# Side-chain substitutions in a minibinder against a Streptomyces cobalamin B12-binding domain-containing protein

Target, the Streptomyces cobalamin B12-binding domain-containing protein: MPGRFPPQKRHAIISSVSSDSHTWNLVFLQLLLEENDFEVTNLGACVPPDMLTERALELRPDLILLSSVNGHGGLQGADYVRELKGREELAGTPVVIGGKLGVAGEADRNLVPELLDAGFDGVFVGDEAVPEFLRYVGNLSMVTAA

Starting binder: NKLSKEEFLELYEEFQEEFDEGLEYIEKSGLPDEQIERILSRFEKKFERFNKLFKKFLEEQLKQ

Here is the predicted structure of the unmutated complex.
């Protein structure tokens, strides 16, 4: 009997917020996650919260990543995480957000604490966002193995 | 309903600006140089086919 199994790839859903039509940030994040042994479902731009939640319930990913670069992520992000975490099936699923979350000079106005308080498991902004995200997903493998 | 020549050129410029923004974001990501090179190559390939089609379309519009 074979006693060896290949490591299972973790699965991530990536999406933008409903008001953000940018796609290049999602392409980058997909490529980055794939290099880190994720299988990625890229839902694309302008995804409303109920659509993201329905897809997450169907796919039961190991990670849900929201990305916004138009400055609306700080305004809209809380609605997304509240809807996702309001479902018992997704309560233990990591939900994180990154990118340019505030409009013109407002990124520092308590957006990070506010988003964490709303239920995000991680908020990745600023010059160190990508390395911090990679450290997070590296540690995520250790945490979710339990 | 057909895009004017000016509207088309504006859309092309906006698309190029987004692509350039993506390149800069990747280069400044803080990733190791080898990883940046691999990601840039794949990022550019996803863009390449669209850019060829866009360029041919632009050439046709300029002939009109």
């Amino acid at each position: 009997m074979p006693g060896r199994f290949p490591p299972q790839k973790r699965h991530a859903i990536i999406s933008s917020v409903s008001s953000d039509s940018h796609t290049w940030n999602l392409v980058f994040l997909q490529l980055l996650l794939e290099e880190n042994d994720f299988e990625v479902t890229n839902l694309g731009a302008c995804v409303p919260p109920d659509m993201l939640t329905e897809r997450a319930l169907e796919l039961r990913p190991d990670l849900i990543l929201l990305s916004s670069v138009n400055g609306h992520g700080g305004l809209q992000g809380a609605d997304y995480v509240r809807e996702l975490k309001g479902r018992e099936e997704l309560a233990g699923t990591p939900v994180v957000i990154g990118g340019k979350l505030g409009v013109a000079g407002e990124a520092d106005r308590n957006l990070v604490p506010e988003l964490l308080d709303a239920g995000f498991d991680g908020v990745f902004v600023g010059d160190e966002a990508v390395p911090e995200f990679l450290r997070y997903v590296g540690n995520l493998s250790m945490v979710t193995a339990a | 309903n057909k895009l004017s020549k000016e509207e088309f050129l504006e859309l092309y410029e906006e698309f190029q600006e987004e692509f350039d923004e993506g390149l800069e974001y990747i280069e400044k990501s803080g990733l190791p140089d080898e990883q940046i090179e691999r990601i840039l190559s794949r990022f550019e390939k996803k863009f390449e086919r669209f850019n060829k089609l866009f360029k041919k379309f632009l050439e046709e519009q300029l002939k009109q």

All structures and binding outcomes here were predicted by computation, with no experimental measurements behind them.

1. With Gly30 changed to Ile, predicted binding dropped. The glycine, in the loop between the binder's helices, had only grazed target Pro131, and the mutant could not be placed reliably on the target. A branched side chain may have strained a turn that suited glycine. The starting design remained the parent sequence.

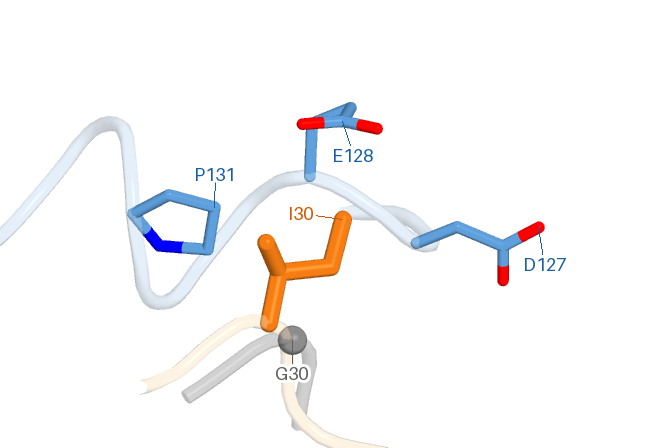
Gly30 to Ile near target Asp127, Glu128 and Pro131, with the old side chain in gray, the new one in orange and target residues in blue. Here and below, any dashes link polar atoms that lie close in one sampled model; the discussion ignores those that don't recur across predictions.

2. Following Ser29 to Ala, the binder was predicted to bind more weakly. Both side chains at this loop position rested against target Val130, so the contacts did not explain the loss. The parent sequence kept its serine.

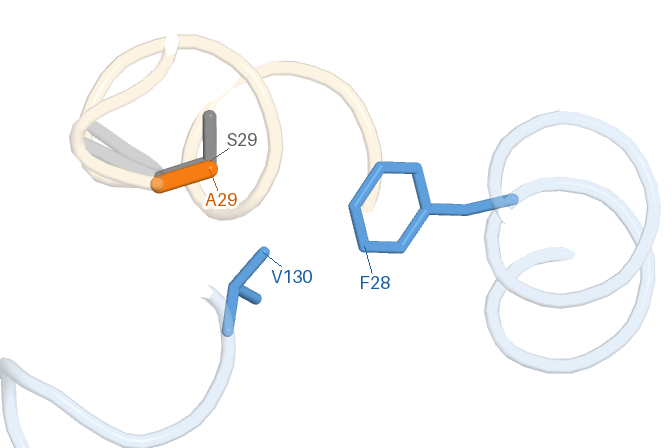
Ser29 to Ala, with target Phe28 and Val130.

3. Ile26 to Val together with Ser29 to Arg likely disfavored complex formation by a wide margin. Ile26, in the first helix, had touched target Phe28, and Ser29 had touched target Val130; the mutant had no dependable binding mode. Either shortening a nonpolar contact or placing a long, charged side chain beside one could have been responsible. Both were discarded.

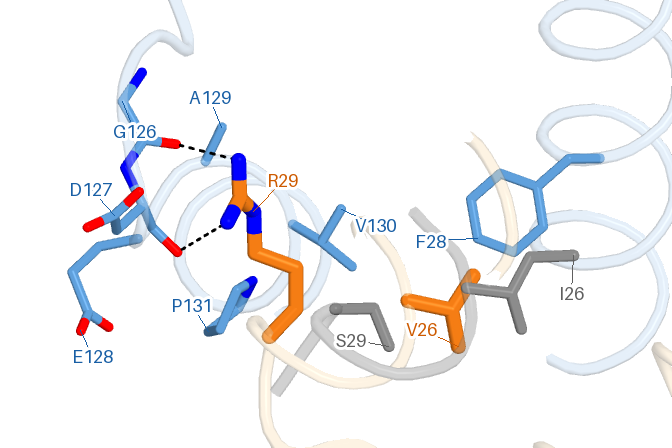
Ser29 to Arg and Ile26 to Val, with target Phe28 and the stretch from Gly126 to Pro131.

4. Glu18 to Phe probably brought a large loss in affinity. The glutamate, in the first helix, had lain against target His22 and Trp24. Although these rings might seem good partners for phenylalanine, no convincing complex emerged, suggesting that a rigid, nonpolar ring fitted poorly here. Glu18 stayed.

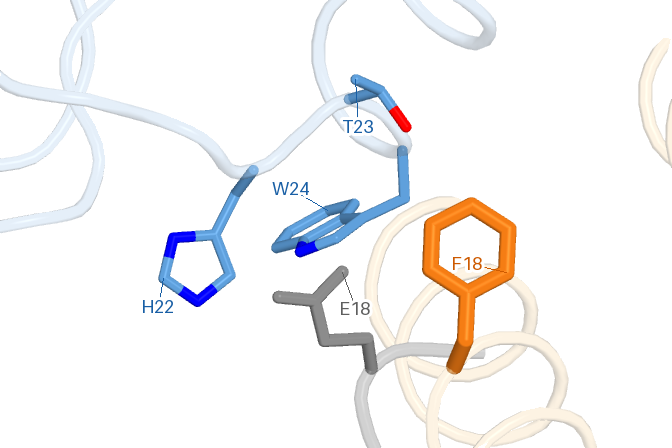
Glu18 to Phe, with target His22, Thr23 and Trp24.

5. The combined substitutions Glu18 to Trp, Ser29 to Asn and Ile39 to Phe sharply reduced predicted affinity. Besides altering the sites beside target Trp24 and Val130, they replaced a second-helix isoleucine nestled among target Phe28, Leu31, Leu32 and Glu35. The mutant's placement was uncertain, and it was dropped. Tryptophan may have shared phenylalanine's difficulty at position 18, but its effect was not isolated.

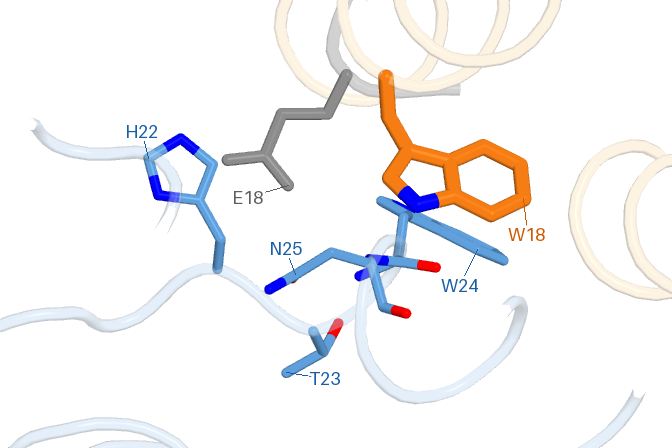
Glu18 to Trp, with the mutant laid onto the earlier design's pose beside target His22, Thr23, Trp24 and Asn25.

6. With Gln35 changed to Met, predicted binding rose. In the second helix, a hydrogen bond to target Glu35 gave way to packing against that residue, and binder Arg38 also gained packing there. An exposed hydrogen bond competes with water and often contributes little, so covering the glutamate's carbon chain may have been worth more. This mutant became the parent sequence.

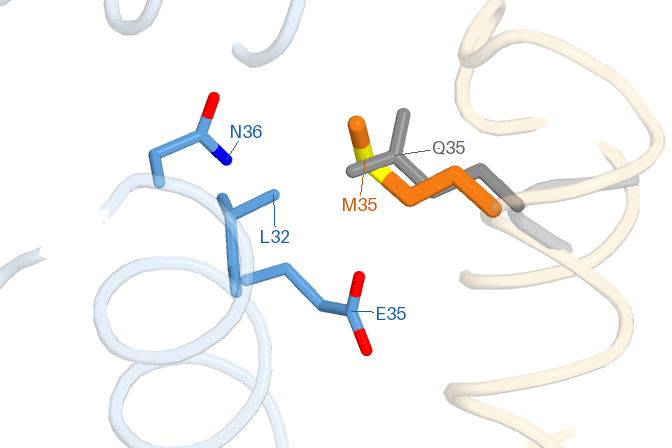
Gln35 to Met, with target Leu32, Glu35 and Asn36.

7. Following Leu31 to Asn and Ile39 to Val, the binder was expected to bind far more weakly. Its loop residue Leu31 had reached target Phe28, Leu32, Val130 and Leu134, while Ile39 covered an overlapping patch. The mutant found no reliable position and was discarded. Making one side chain polar and shortening the other plausibly left this hydrophobic surface poorly covered.

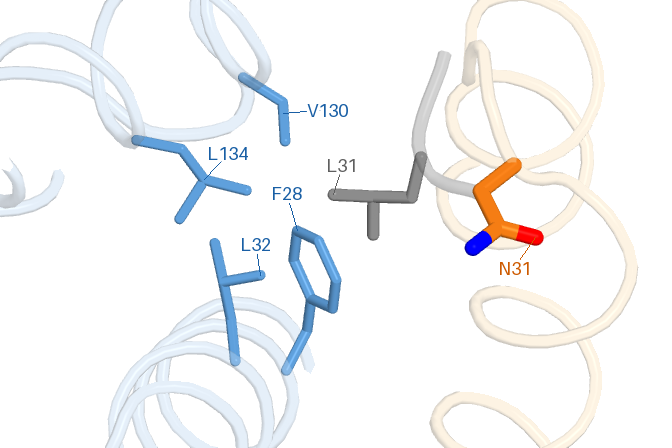
Leu31 to Asn, with the mutant laid onto the earlier design's pose beside target Phe28, Leu32, Val130 and Leu134.

8. Lys46 to His likely left complex formation about unchanged. The second-helix lysine had leaned on target Trp24 and Val27, whereas histidine met only Val27. The site appeared tolerant, and the parent sequence was retained.

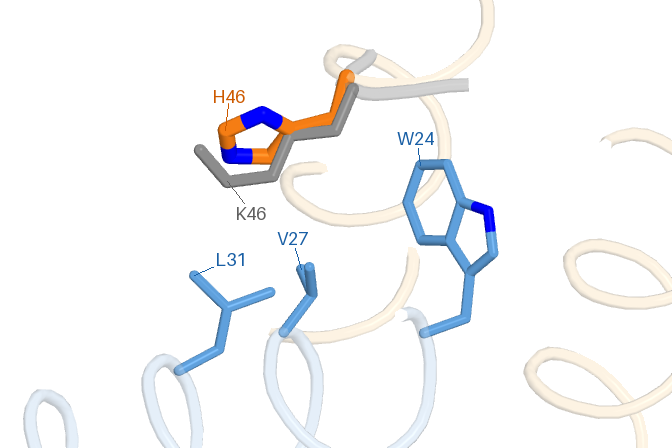
Lys46 to His, with target Trp24, Val27 and Leu31.

9. Glu18 to Leu probably cost affinity. In the current parent sequence, the glutamate contacted target His22, Thr23 and Trp24 and hydrogen-bonded to the backbone from Thr23 to Asn25. Leucine still touched His22 and Trp24 but could form no such bonds. As with phenylalanine, a nonpolar group seemed ill suited to this polar stretch of backbone, and it was not kept.

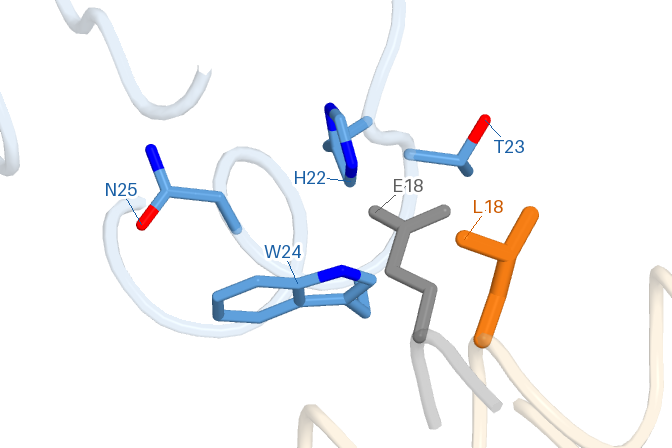
Glu18 to Leu, with target His22, Thr23, Trp24 and Asn25.

10. The paired substitutions Phe19 to Leu and Phe43 to Leu greatly reduced predicted affinity. Phe19, in the first helix, had met target Trp24, while Phe43, in the second, spanned target Trp24, Val27, Phe28 and Leu31. No trustworthy complex was obtained. The smaller leucines may have underfilled the interface or loosened the binder's own core, though their effects could not be separated. Both rings stayed.

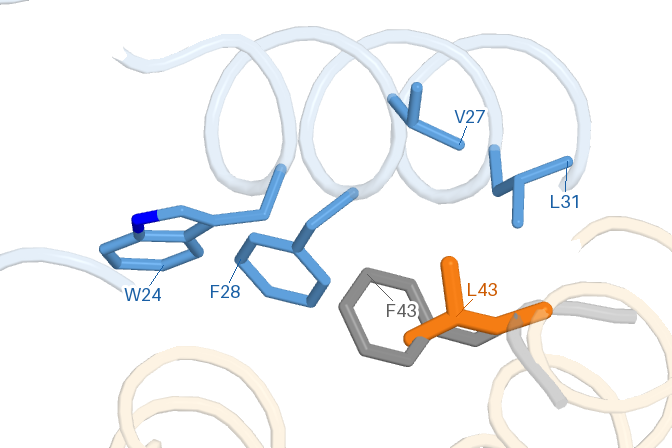
Phe43 to Leu, with target Trp24, Val27, Phe28 and Leu31.

11. With Glu21 changed to Pro, predicted binding fell steeply. The glutamate had made no consistent contact with the target, yet the mutant lacked a well-defined binding mode. Proline has no backbone amide hydrogen to donate, so it probably distorted the first helix and displaced neighboring interface residues. It was discarded.

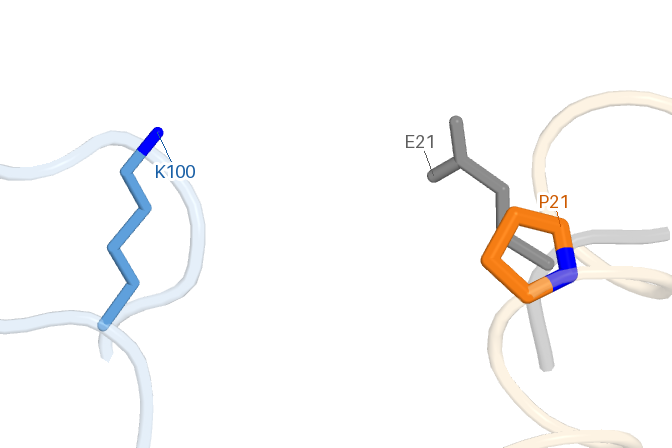
Glu21 to Pro, with target Lys100.

12. Following Tyr25 to His and Lys46 to His, the binder was predicted to bind about as strongly as before. In the first helix, His25 kept the tyrosine's contact with target Phe28 but lost that with Val130. His46 touched target Trp24 and Val27, as lysine had. The tyrosine's full reach thus seemed dispensable, but the parent sequence stood.

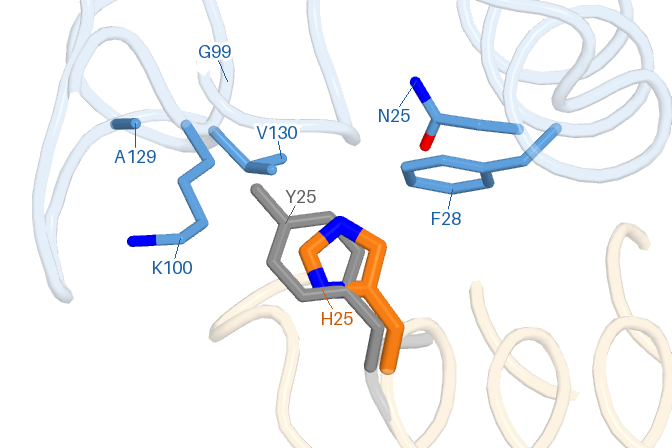
Tyr25 to His, with target Asn25, Phe28, Gly99, Lys100, Ala129 and Val130.

13. Gly22 to Gln together with Met35 to Arg likely disfavored complex formation strongly. The first-helix glycine had lacked a steady partner, whereas glutamine met target Trp24, Asn25 and Phe28 and hydrogen-bonded to Asn25. Arg35 replaced methionine's packing with a salt bridge to target Glu35. However, binder Leu31 lost target Phe28 and Leu32, and binder Ile39 lost target Leu31. The new polar bonds apparently did not repay the lost hydrophobic packing, and neither substitution was kept.

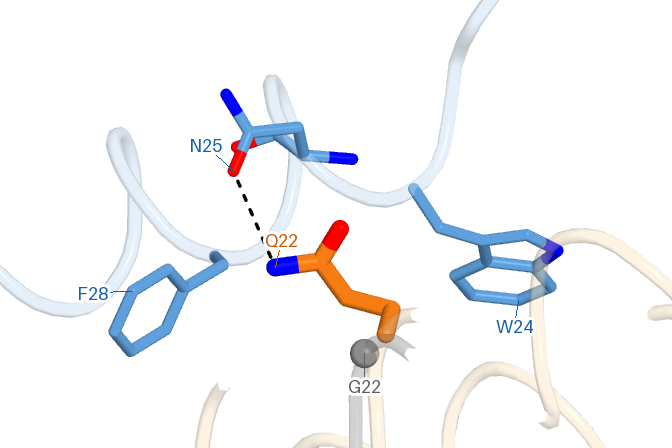
Gly22 to Gln, with target Trp24, Asn25 and Phe28.

14. Glu18 to Lys probably made no real difference to affinity. Lysine gave up the backbone hydrogen bonds and the contacts with target Thr23 and Trp24, instead touching and hydrogen-bonding to target His22. Neither the negative charge nor those particular bonds therefore seemed essential; a flexible side chain with a polar tip may have sufficed. The parent sequence was unchanged.

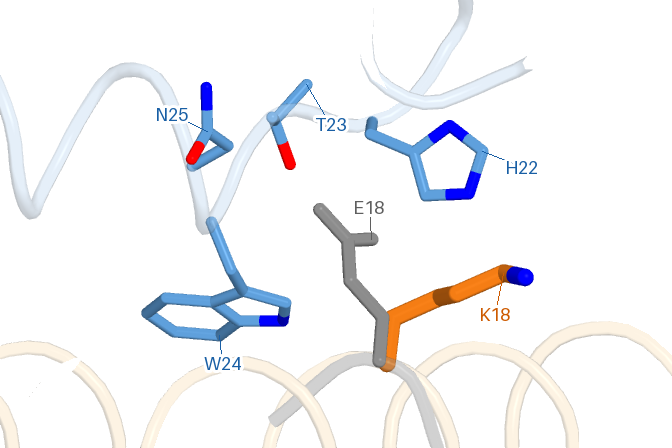
Glu18 to Lys, with target His22, Thr23, Trp24 and Asn25.

15. The substitutions Phe15 to Tyr and Ile39 to Leu together reduced predicted affinity. In the first helix, Phe15 had offered target Trp24 packing and a backbone hydrogen bond, but tyrosine made no lasting contact. Leu39 retained target Leu31, Leu32 and Glu35, yet both it and binder Leu31 lost target Phe28. Binder Arg42 gained a hydrogen bond to the backbone of target Leu31 and a salt bridge to target Glu35. Again, polar gains seemed not to offset lost packing, and the mutant was dropped.

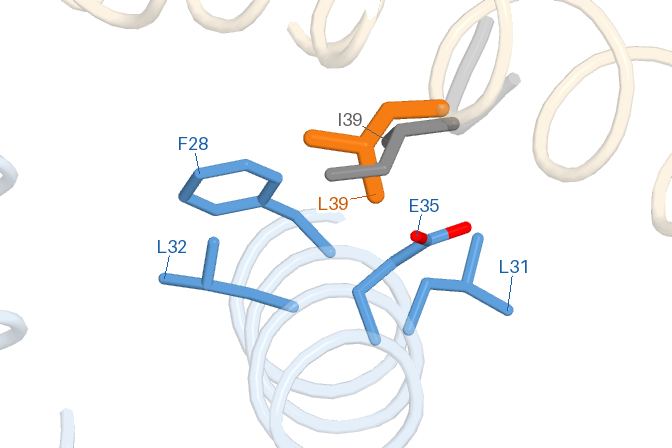
Ile39 to Leu, with target Phe28, Leu31, Leu32 and Glu35.

16. With Glu18 changed to Gln, Tyr25 to Asn and Glu34 to Asp, predicted binding rose. Gln18 lay against target His22 and Trp24 and hydrogen-bonded to the backbone of Ser21, Thr23 and Trp24; its amide, able both to donate and to accept, plausibly suited that loop. Binder Asn25 gave up target Phe28 and Val130 and merely brushed target Asn25. Position 34, in the second helix, had no steady partner before or after. Binder Lys46 shifted from target Val27 to Leu31, and binder Leu31 lost target Phe28. No substitution could be credited alone, and all three entered the parent sequence.

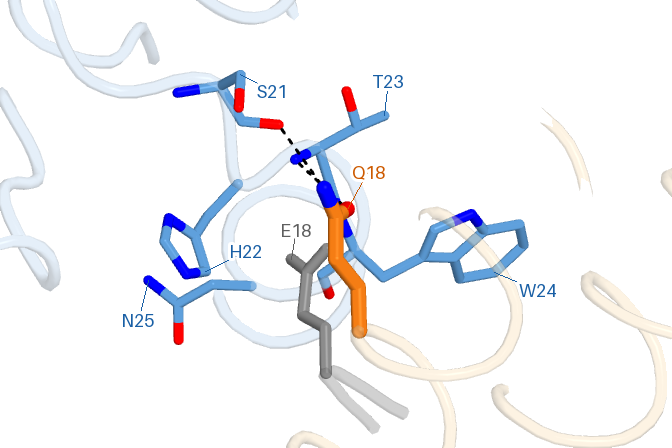
Glu18 to Gln, with target Ser21, His22, Thr23, Trp24 and Asn25.

17. Following Phe47 to Trp, the binder was predicted to bind more strongly. Both rings at this second-helix position met target Trp24, but the broader indole probably covered it better. Binder Phe19 also regained contact with target Trp24, and Lys46 with target Val27. Trp47 was carried forward.

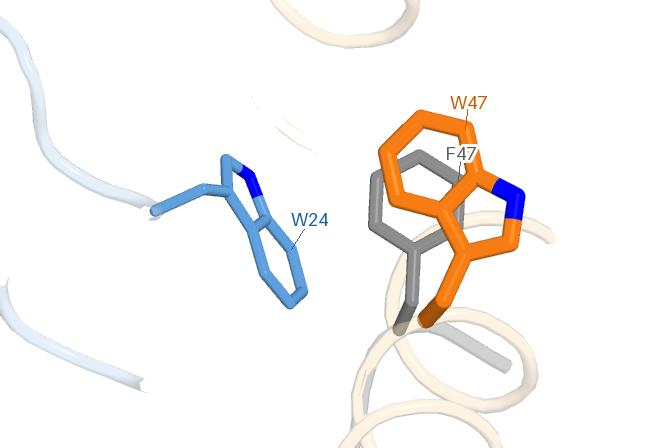
Phe47 to Trp, with target Trp24.

18. Ser29 to Ala together with Phe50 to Glu likely favored complex formation. Ala29 touched target Phe28 as well as Val130, while position 50, in the second helix, exchanged target Trp24 for Val27. Binder Glu21 now lay against target Trp24 and hydrogen-bonded to it. Binder Phe15 moved from that ring to target Thr23, Phe19 lost the ring, and Gln18 lost its bond to target Ser21. Because Ala29 alone had been unfavorable in the starting design, the gain may have depended on Glu50 or on the intervening substitutions. Both joined the parent sequence.

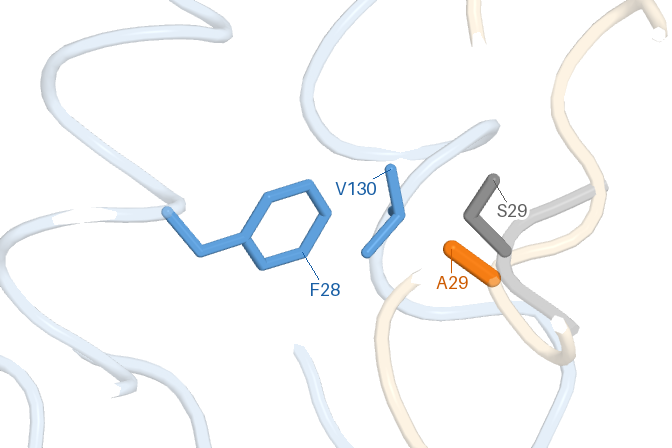
Ser29 to Ala, with target Phe28 and Val130.

19. Leu40 to Lys probably had little effect on affinity. Neither side chain at this second-helix position engaged the target consistently, which may explain why a charge was tolerated. The parent sequence kept Leu40.

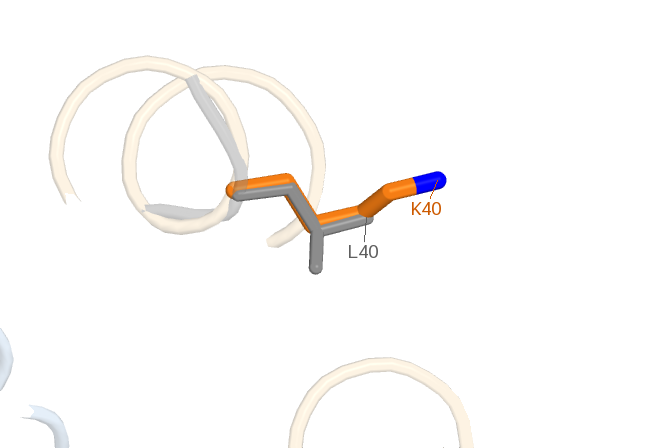
Leu40 to Lys, with no target residue close enough to be drawn.

The best design overall was mutant 18, which carried Gln18, Asn25, Ala29, Asp34, Met35, Trp47 and Glu50. It was predicted to bind far better than the starting design, through a confidently modelled interface.

Final binder: NKLSKEEFLELYEEFQEQFDEGLENIEKAGLPDDMIERILSRFEKKWERENKLFKKFLEEQLKQ

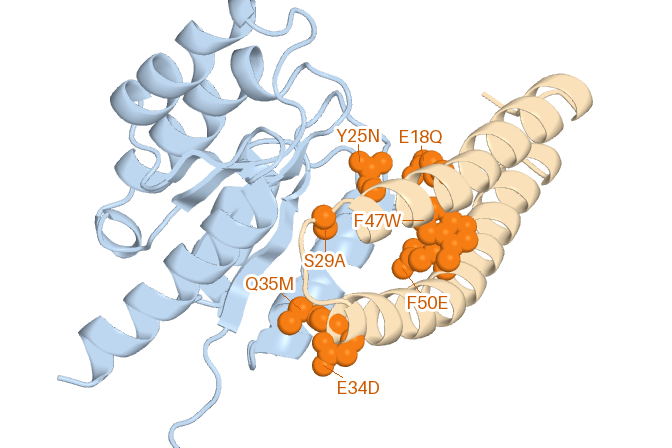
The whole final complex, with the target in pale blue, the binder in pale orange and side chains that differ from the start as orange spheres.

The predictions favored hydrophobic coverage of target Trp24, Val27, Phe28, Leu31, Leu32 and Val130. Binder Ile26, Leu31, Ile39 and Phe43 supplied much of it, and every mutant that altered them fared worse, although each carried more than one substitution. A large aromatic side chain, Trp47, was favored beside target Trp24. Position 18 suited a flexible, polar side chain near the target's Ser21 to Thr23 loop, with glutamine in the best design. Met35 was preferred against target Glu35, while Arg38 and Arg42 formed salt bridges to target Glu35 and Glu34, respectively. Positions 25, 40 and 46 were more permissive, and the value of Ala29 depended on context. The predictions argued against nonpolar or aromatic residues at position 18, isoleucine in place of the loop's Gly30, proline within the first helix, and polar contacts gained at the expense of hydrophobic packing.